# Side-chain swaps in a minibinder against a winged helix-turn-helix domain

The target was a winged helix-turn-helix domain-containing protein from Gammaproteobacteria, possibly just one domain of it: LTRHEFRLLQCLLAQPERVFSREQLLDAMGVAADAGYERSIDSHIKSVRAKLRVVAADAEPIQTHRGLGYRFSPGHSRCR

The starting design was a 77-residue minibinder: NEKVRKIYRKFLKRLIRVLDEIENTSKEEARKLFKEVLKVFKKKIKEFEKQGDEELARYFKSLYAVLLVLYNDHENQ

In silico complex, binder last:
Amino acid sequence: LTRHEFRLLQCLLAQPERVFSREQLLDAMGVAADAGYERSIDSHIKSVRAKLRVVAADAEPIQTHRGLGYRFSPGHSRCR
Amino acid sequence: NEKVRKIYRKFLKRLIRVLDEIENTSKEEARKLFKEVLKVFKKKIKEFEKQGDEELARYFKSLYAVLLVLYNDHENQ
């Protein structure tokens, strides 16, 4: 993980169940809302999700809200 | 659920401080801090499961998974 990915996760963890827009996540990371950095957020989320599935297949703690952003939902499980 | 959020927030506060120290310490000290935090969370998950607190166990399992991802990436740097 980069420093930016680290800060992204800290932001989501600190306020669980809150939907953060890409702009809000960039602000929390301390970077300008640049077009390059906004695309990086989606890539970072995808990467973190893949890694989370490897270590905990029955957990889906990062949720996507189309058009709105991302949230950390620690109680959400794919338990079947 | 107010109890779950209170307990989660308390442990989250400690976790954030540990993560900040991990960024500012040597690789060897960071590894030790990661292992200690992982050990504490694993013990708490087991305690919650034994007490029947499945909701709390799920919350801490999610945090544990995030910590494992962070730990694995730190080890590869």
């Amino acid at each position: 993980l980069t420093r930016h990915e680290f800060r992204l996760l800290q932001c989501l963890l600190a306020q669980p169940e809150r939907v953060f827009s890409r702009e809000q996540l960039l602000d929390a990371m301390g970077v300008a809302a640049d077009a390059g950095y906004e695309r990086s957020i989606d890539s970072h989320i995808k990467s973190v999700r893949a890694k989370l599935r490897v270590v905990a297949a029955d957990a889906e703690p990062i949720q996507t809200h189309r058009g709105l952003g991302y949230r950390f939902s620690p109680g959400h499980s794919r338990c079947r | 659920n107010e109890k779950v959020r209170k307990i989660y927030r308390k442990f989250l506060k400690r976790l954030i401080r540990v993560l900040d120290e991990i960024e500012n310490t040597s690789k060897e000290e960071a590894r030790k801090l990661f292992k200690e935090v992982l050990k504490v969370f694993k013990k708490k998950i087991k305690e919650f499961e034994k007490q029947g607190d499945e909701e709390l166990a799920r919350y801490f399992k999610s945090l544990y998974a995030v910590l494992l991802v962070l730990y694995n990436d730190h080890e590869n740097q």

The site was largely hydrophobic. The target's helices supplied F6, L9, L13, A14, L52 and V55, bordered by polar R7, Q10 and K51, while a strand supplied F72 and loops added L1, P16, P61, P74 and G75. The binder lay across this surface with helices 1 and 3. All structures and binding outcomes here were computed, and none was measured.

## Variant 1

With Y8→D, L12→M and Y59→R, predicted binding came out about equal to the starting design, the first running best. Binder Y8 had hydrogen-bonded to the backbone of target L13 and rested on P16 and P74, whereas the short aspartate made no lasting contact. M12 kept target L13 but lost A14, and R59 still lay against target P74 and G75. New contacts from binder L63 and V66 may have compensated. The swaps were dropped.

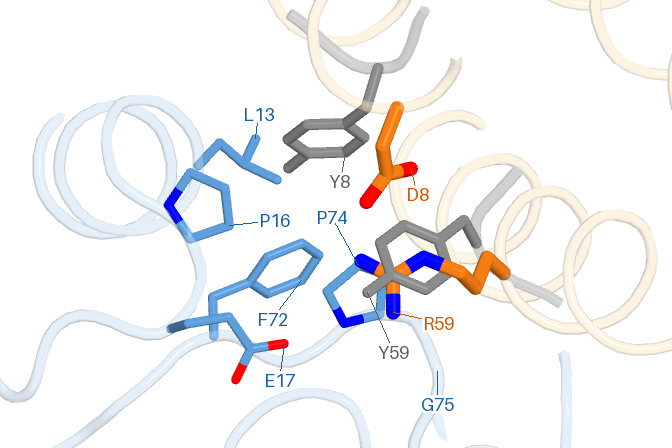
Y59→R and Y8→D near target L13, P16 and P74, with old side chains gray, new ones orange and target residues blue. The close-ups each come from a single predicted structure, whose polar contacts are dashed; a bond that most other predictions lack is treated as absent in the text.

## Variant 2

Adding D20→E was expected to make binding no different. Either acid on helix 1 only grazed target Q10, so the extra methylene offered nothing new. D20 stayed.

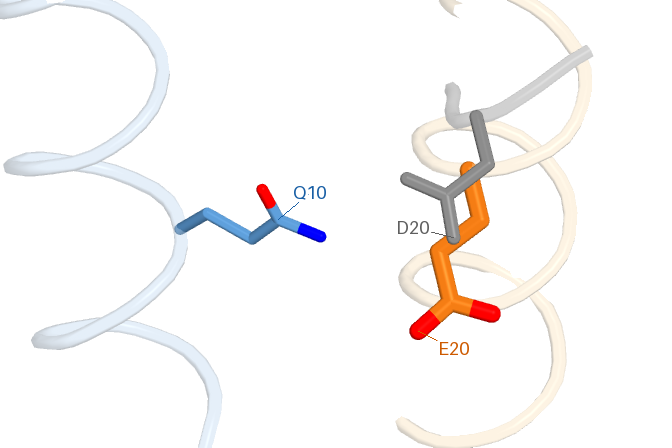
D20→E beside target Q10.

## Variant 3

Carrying E23→M, V69→E and D73→W, the design was predicted to bind much like the running best. M23 lost target F6, and E69 traded target L52 for L1 while staying against K51. W73 covered target L1 and F6, but gave up the aspartate's backbone hydrogen bond to L1 and salt bridge to K51. It also removed an acid from beside target E5, and binder K61 gained a salt bridge to target D58. Gains and losses perhaps cancelled, and nothing was kept.

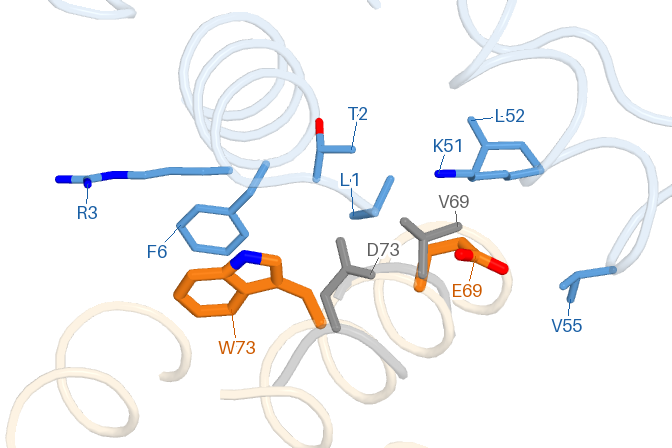
D73→W and V69→E near target L1, F6 and K51, with the old binder laid onto the new pose.

## Variant 4

With L12→V, computed binding came out stronger than for the running best. The smaller side chain held target L13 and released A14, while binder Y8 gained target F72. Less bulk may have let helix 1 seat more comfortably. V12 was carried forward.

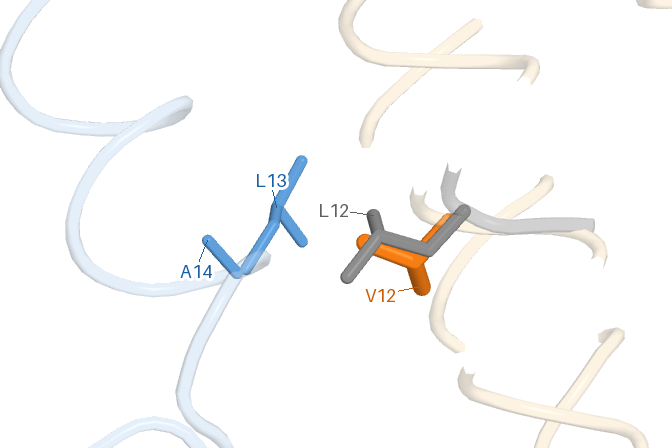
L12→V beside target L13 and A14.

## Variant 5

Adding L19→M and D20→E left expected binding essentially unchanged. Methionine covered target F6 and Q10 just as leucine had, and E20 only brushed Q10. Elsewhere small gains accompanied losses, including binder Y8's backbone hydrogen bond. Neither swap was kept.

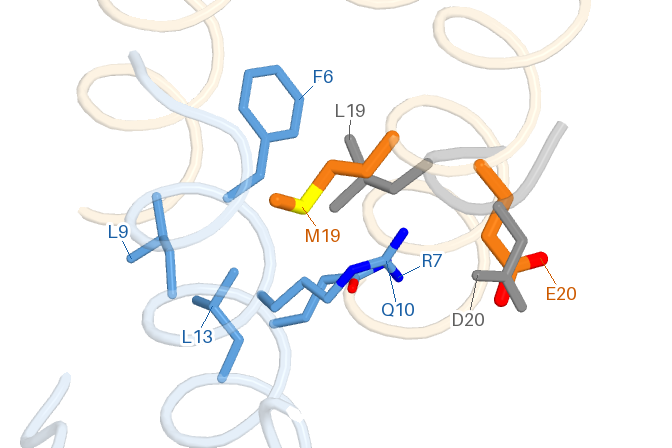
L19→M and D20→E near target F6, R7 and Q10.

## Variant 6

Carrying Y59→E, A65→P and L70→R, the design was predicted to bind far more weakly than the running best. No reliable binding mode emerged, so only the old contacts offered clues. Binder L70 had nestled among target L1, F6 and L9, a poor place for a charge, and Y59 had covered target P74 and G75. A65 had hardly reached the target, but proline could have disrupted helix 3. Any of these might have contributed, and all were discarded.

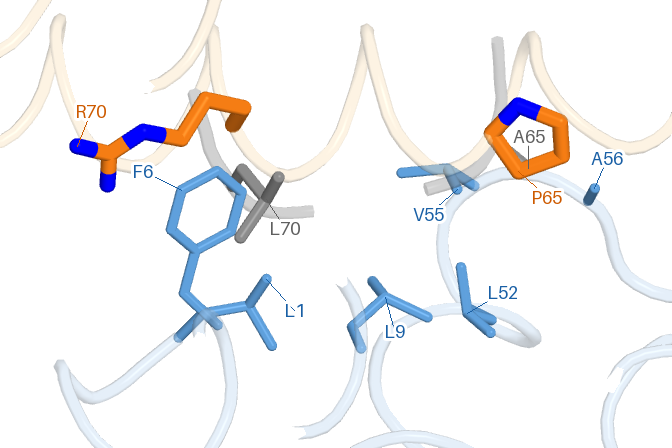
L70→R and A65→P with target L1, F6, L9, L52 and V55.

## Variant 7

With I16→V, L19→M and Y59→I, modelled binding came out stronger than for the running best. Binder position 16 shifted from target A14 to L13, and M19 added target L9 to F6 and Q10. I59 kept target P74 but left G75, while binder Y8 moved its hydrogen bond to target E17. M19 had brought no gain in variant 5, so the benefit probably involved its companions. All three were carried forward.

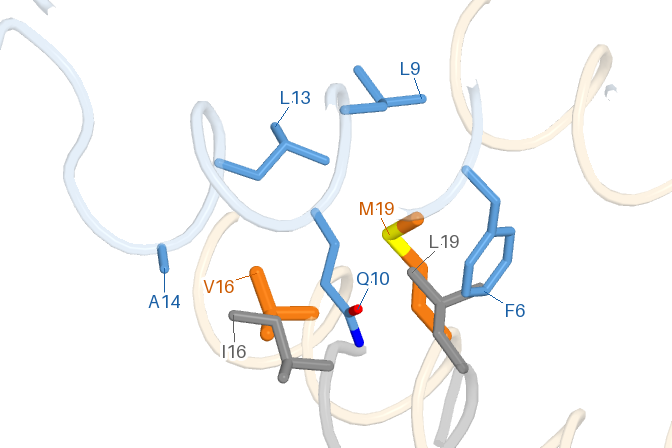
L19→M and I16→V against target F6, L9, Q10, L13 and A14.

## Variant 8

Adding Y8→F, E23→D and L68→T was expected to make binding much weaker. F8 lay on target P16 and P74 but lacked the hydroxyl that had bonded to E17. Binder E23 had lain against target F6 and formed a salt bridge with R7; the shorter aspartate lost the bridge and scarcely reached F6. T68 still met target V55. Lost polar contacts were a plausible cause, though no swap was isolated. None was kept.

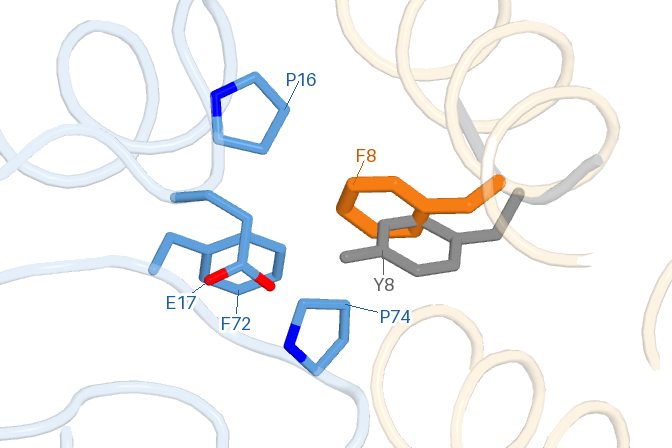
Y8→F near target P16, E17 and P74.

## Variant 9

Carrying V16→E, D20→E and L68→F, the design was predicted to be a weaker binder than the running best. E16 put a charge where valine had met target L13, and lost that contact. Binder D20 by now hydrogen-bonded to target Q10, which E20 failed to do, so this formerly neutral swap may have acquired a cost. F68 stayed on target V55. The set was dropped.

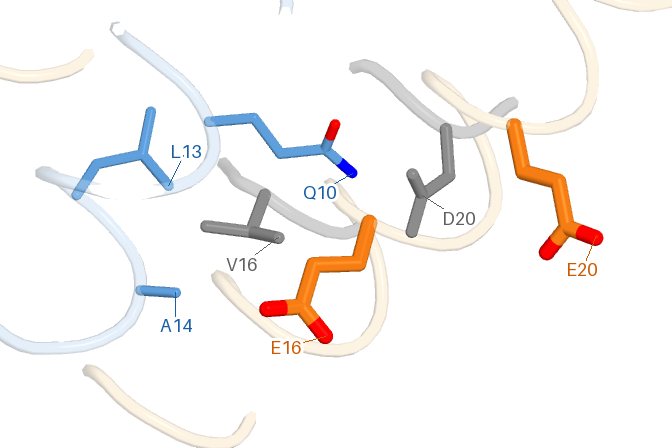
V16→E and D20→E near target Q10, L13 and A14.

## Variant 10

With Y8→M and D73→S, computed binding came out stronger than for the running best. M8 gave up the hydrogen bond to target E17 but lay against both P16 and P74, so that bond was apparently dispensable. S73 preserved the aspartate's contact and backbone hydrogen bond with target L1, without a charge to accommodate. Either could have helped, and both were kept.

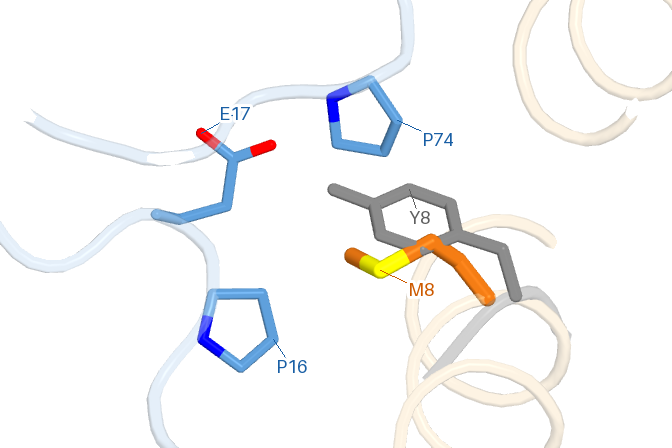
Y8→M beside target P16, E17 and P74.

## Variant 11

Adding R9→L, S62→M and S73→A was expected to weaken binding. Binder L9 settled against target P16 as M8 left it, and M62 added target A59 to P61 and P74. However, the two serines had hydrogen-bonded to the backbone of target P74 and L1 respectively, and their replacements could not. Binder R58 also lost its bond to target G75. The extra nonpolar contact seemingly did not repay this, and the swaps were dropped.

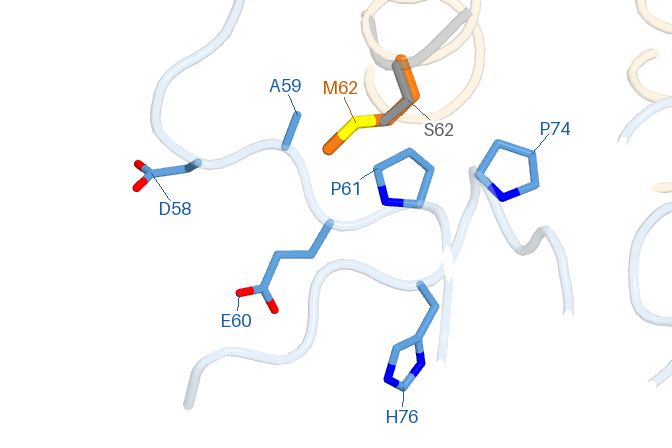
S62→M near target A59, P61 and P74.

## Variant 12

Carrying L68→Q, the design was predicted to bind no differently from the running best. Glutamine met target V55 as leucine had, suggesting that this helix 3 position tolerated some polarity. L68 stayed.

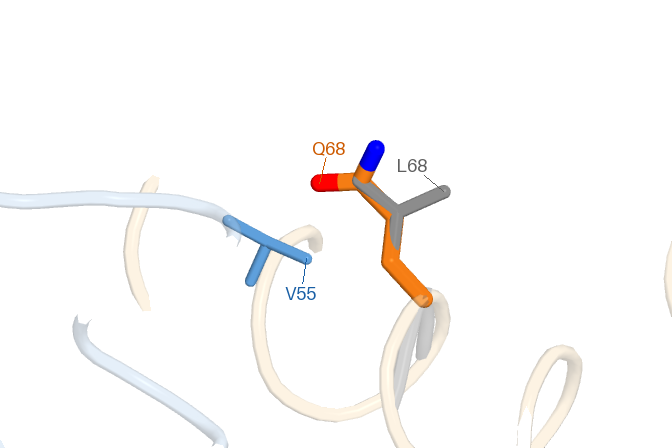
L68→Q beside target V55.

## Variant 13

With N1→S, T25→A and S62→D, modelled binding came out stronger than for the running best. Binder loop positions 1 and 25 made no lasting target contact before or after. D62 stayed against target P61 and P74 and moved its backbone hydrogen bond from P74 to G75, which binder R58 now touched without bonding. A carboxylate suits a backbone amide, making D62 a plausible but unproven contributor. All three were carried forward.

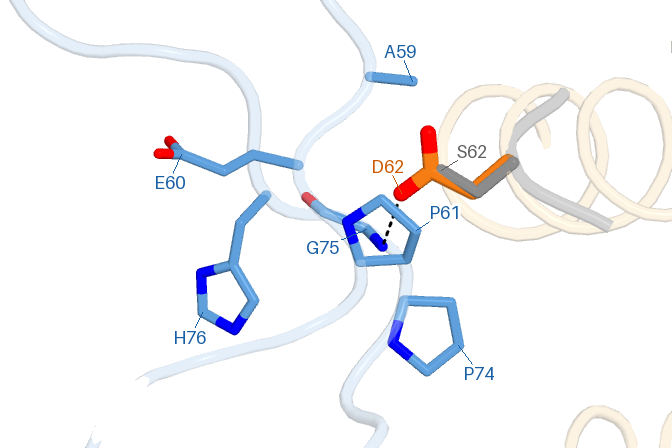
S62→D beside target P61, P74 and G75.

## Variant 14

Adding R58→E, I59→E and V69→M was expected to make binding weaker. Binder R58 had lain along target G75 and S77, whereas E58 only skimmed G75. E59 kept target P74 and G75, but the two new acids near binder D62 may have repelled each other. M69 added target V48 to L1, K51 and L52, while binder M8, L63 and S73 lost contacts. None of the swaps was kept.

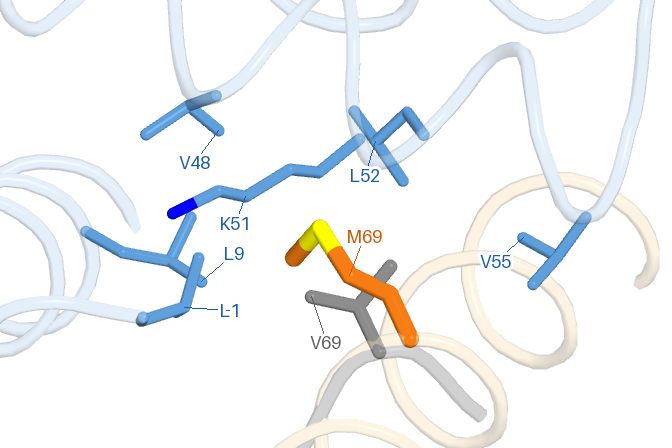
V69→M among target L1, V48, K51 and L52.

## Variant 15

Carrying L63→I, the design was predicted to bind more weakly than the running best. Leucine had touched target F72 and P74, while isoleucine reached only F72. Branching closer to the backbone may have fitted this spot, or helix 3 itself, less well. L63 stayed.

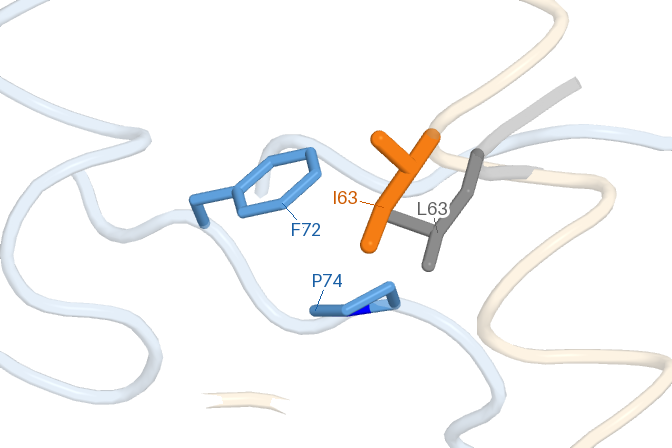
L63→I beside target F72 and P74.

## Variant 16

With L15→V, computed binding came out stronger than for the running best. Both side chains on helix 1 only grazed target L13, and binder L63 and V66 lost target P74 and L52 respectively. The contacts did not explain the gain. V15 was kept.

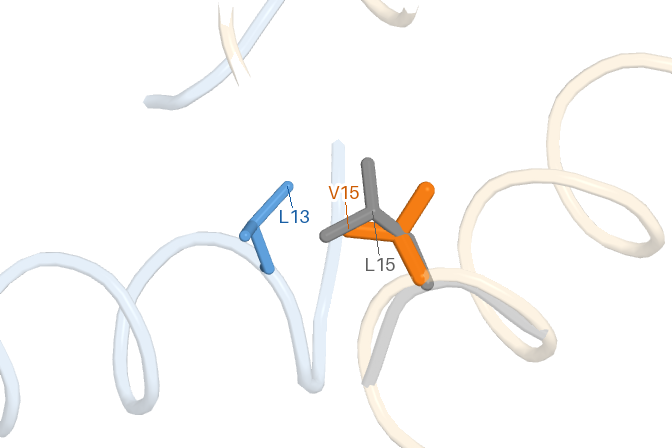
L15→V near target L13.

## What the target wants from a binder

Variant 16 was the best overall, with a confidently modelled interface and far stronger predicted binding than the start: SEKVRKIMRKFVKRVVRVMDEIENASKEEARKLFKEVLKVFKKKIKEFEKQGDEELARIFKDLYAVLLVLYNSHENQ

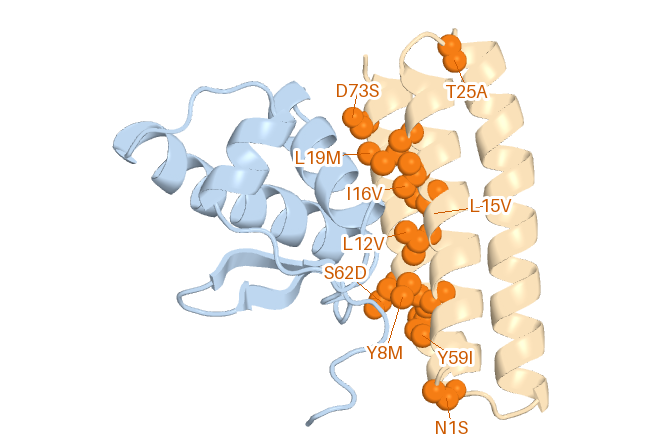
The final complex, with the target pale blue, the binder pale orange and side chains that differ from the start as orange spheres.

On helix 1, the predictions favored modest hydrophobic side chains: M8 on target P16 and P74, V12 and V16 on target L13, and M19 across target F6, L9 and Q10. Valine also beat leucine at binder positions 12 and 15 in single swaps. At the polar edge, the favored designs retained D20 for target Q10 and E23 for target R7.

On helix 3, they favored a nonpolar face, with I59 on target P74, L63 and V66 on target F72, V69 on target L1, K51 and L52, and L70 on target F6. Small polar residues flanked it, D62 and S73 bonding to the backbone of target G75 and L1, while binder R58 formed a salt bridge with target D58. Binder position 68 accepted leucine or glutamine.

The clearest thing to avoid was isoleucine at binder position 63. Less certainly, since they came in groups, the predictions disfavored charges at 16 and 70, acids at 58 and 59, proline at 65, a shortened acid at 23, and losing the hydrogen-bonding groups at 62 and 73 together.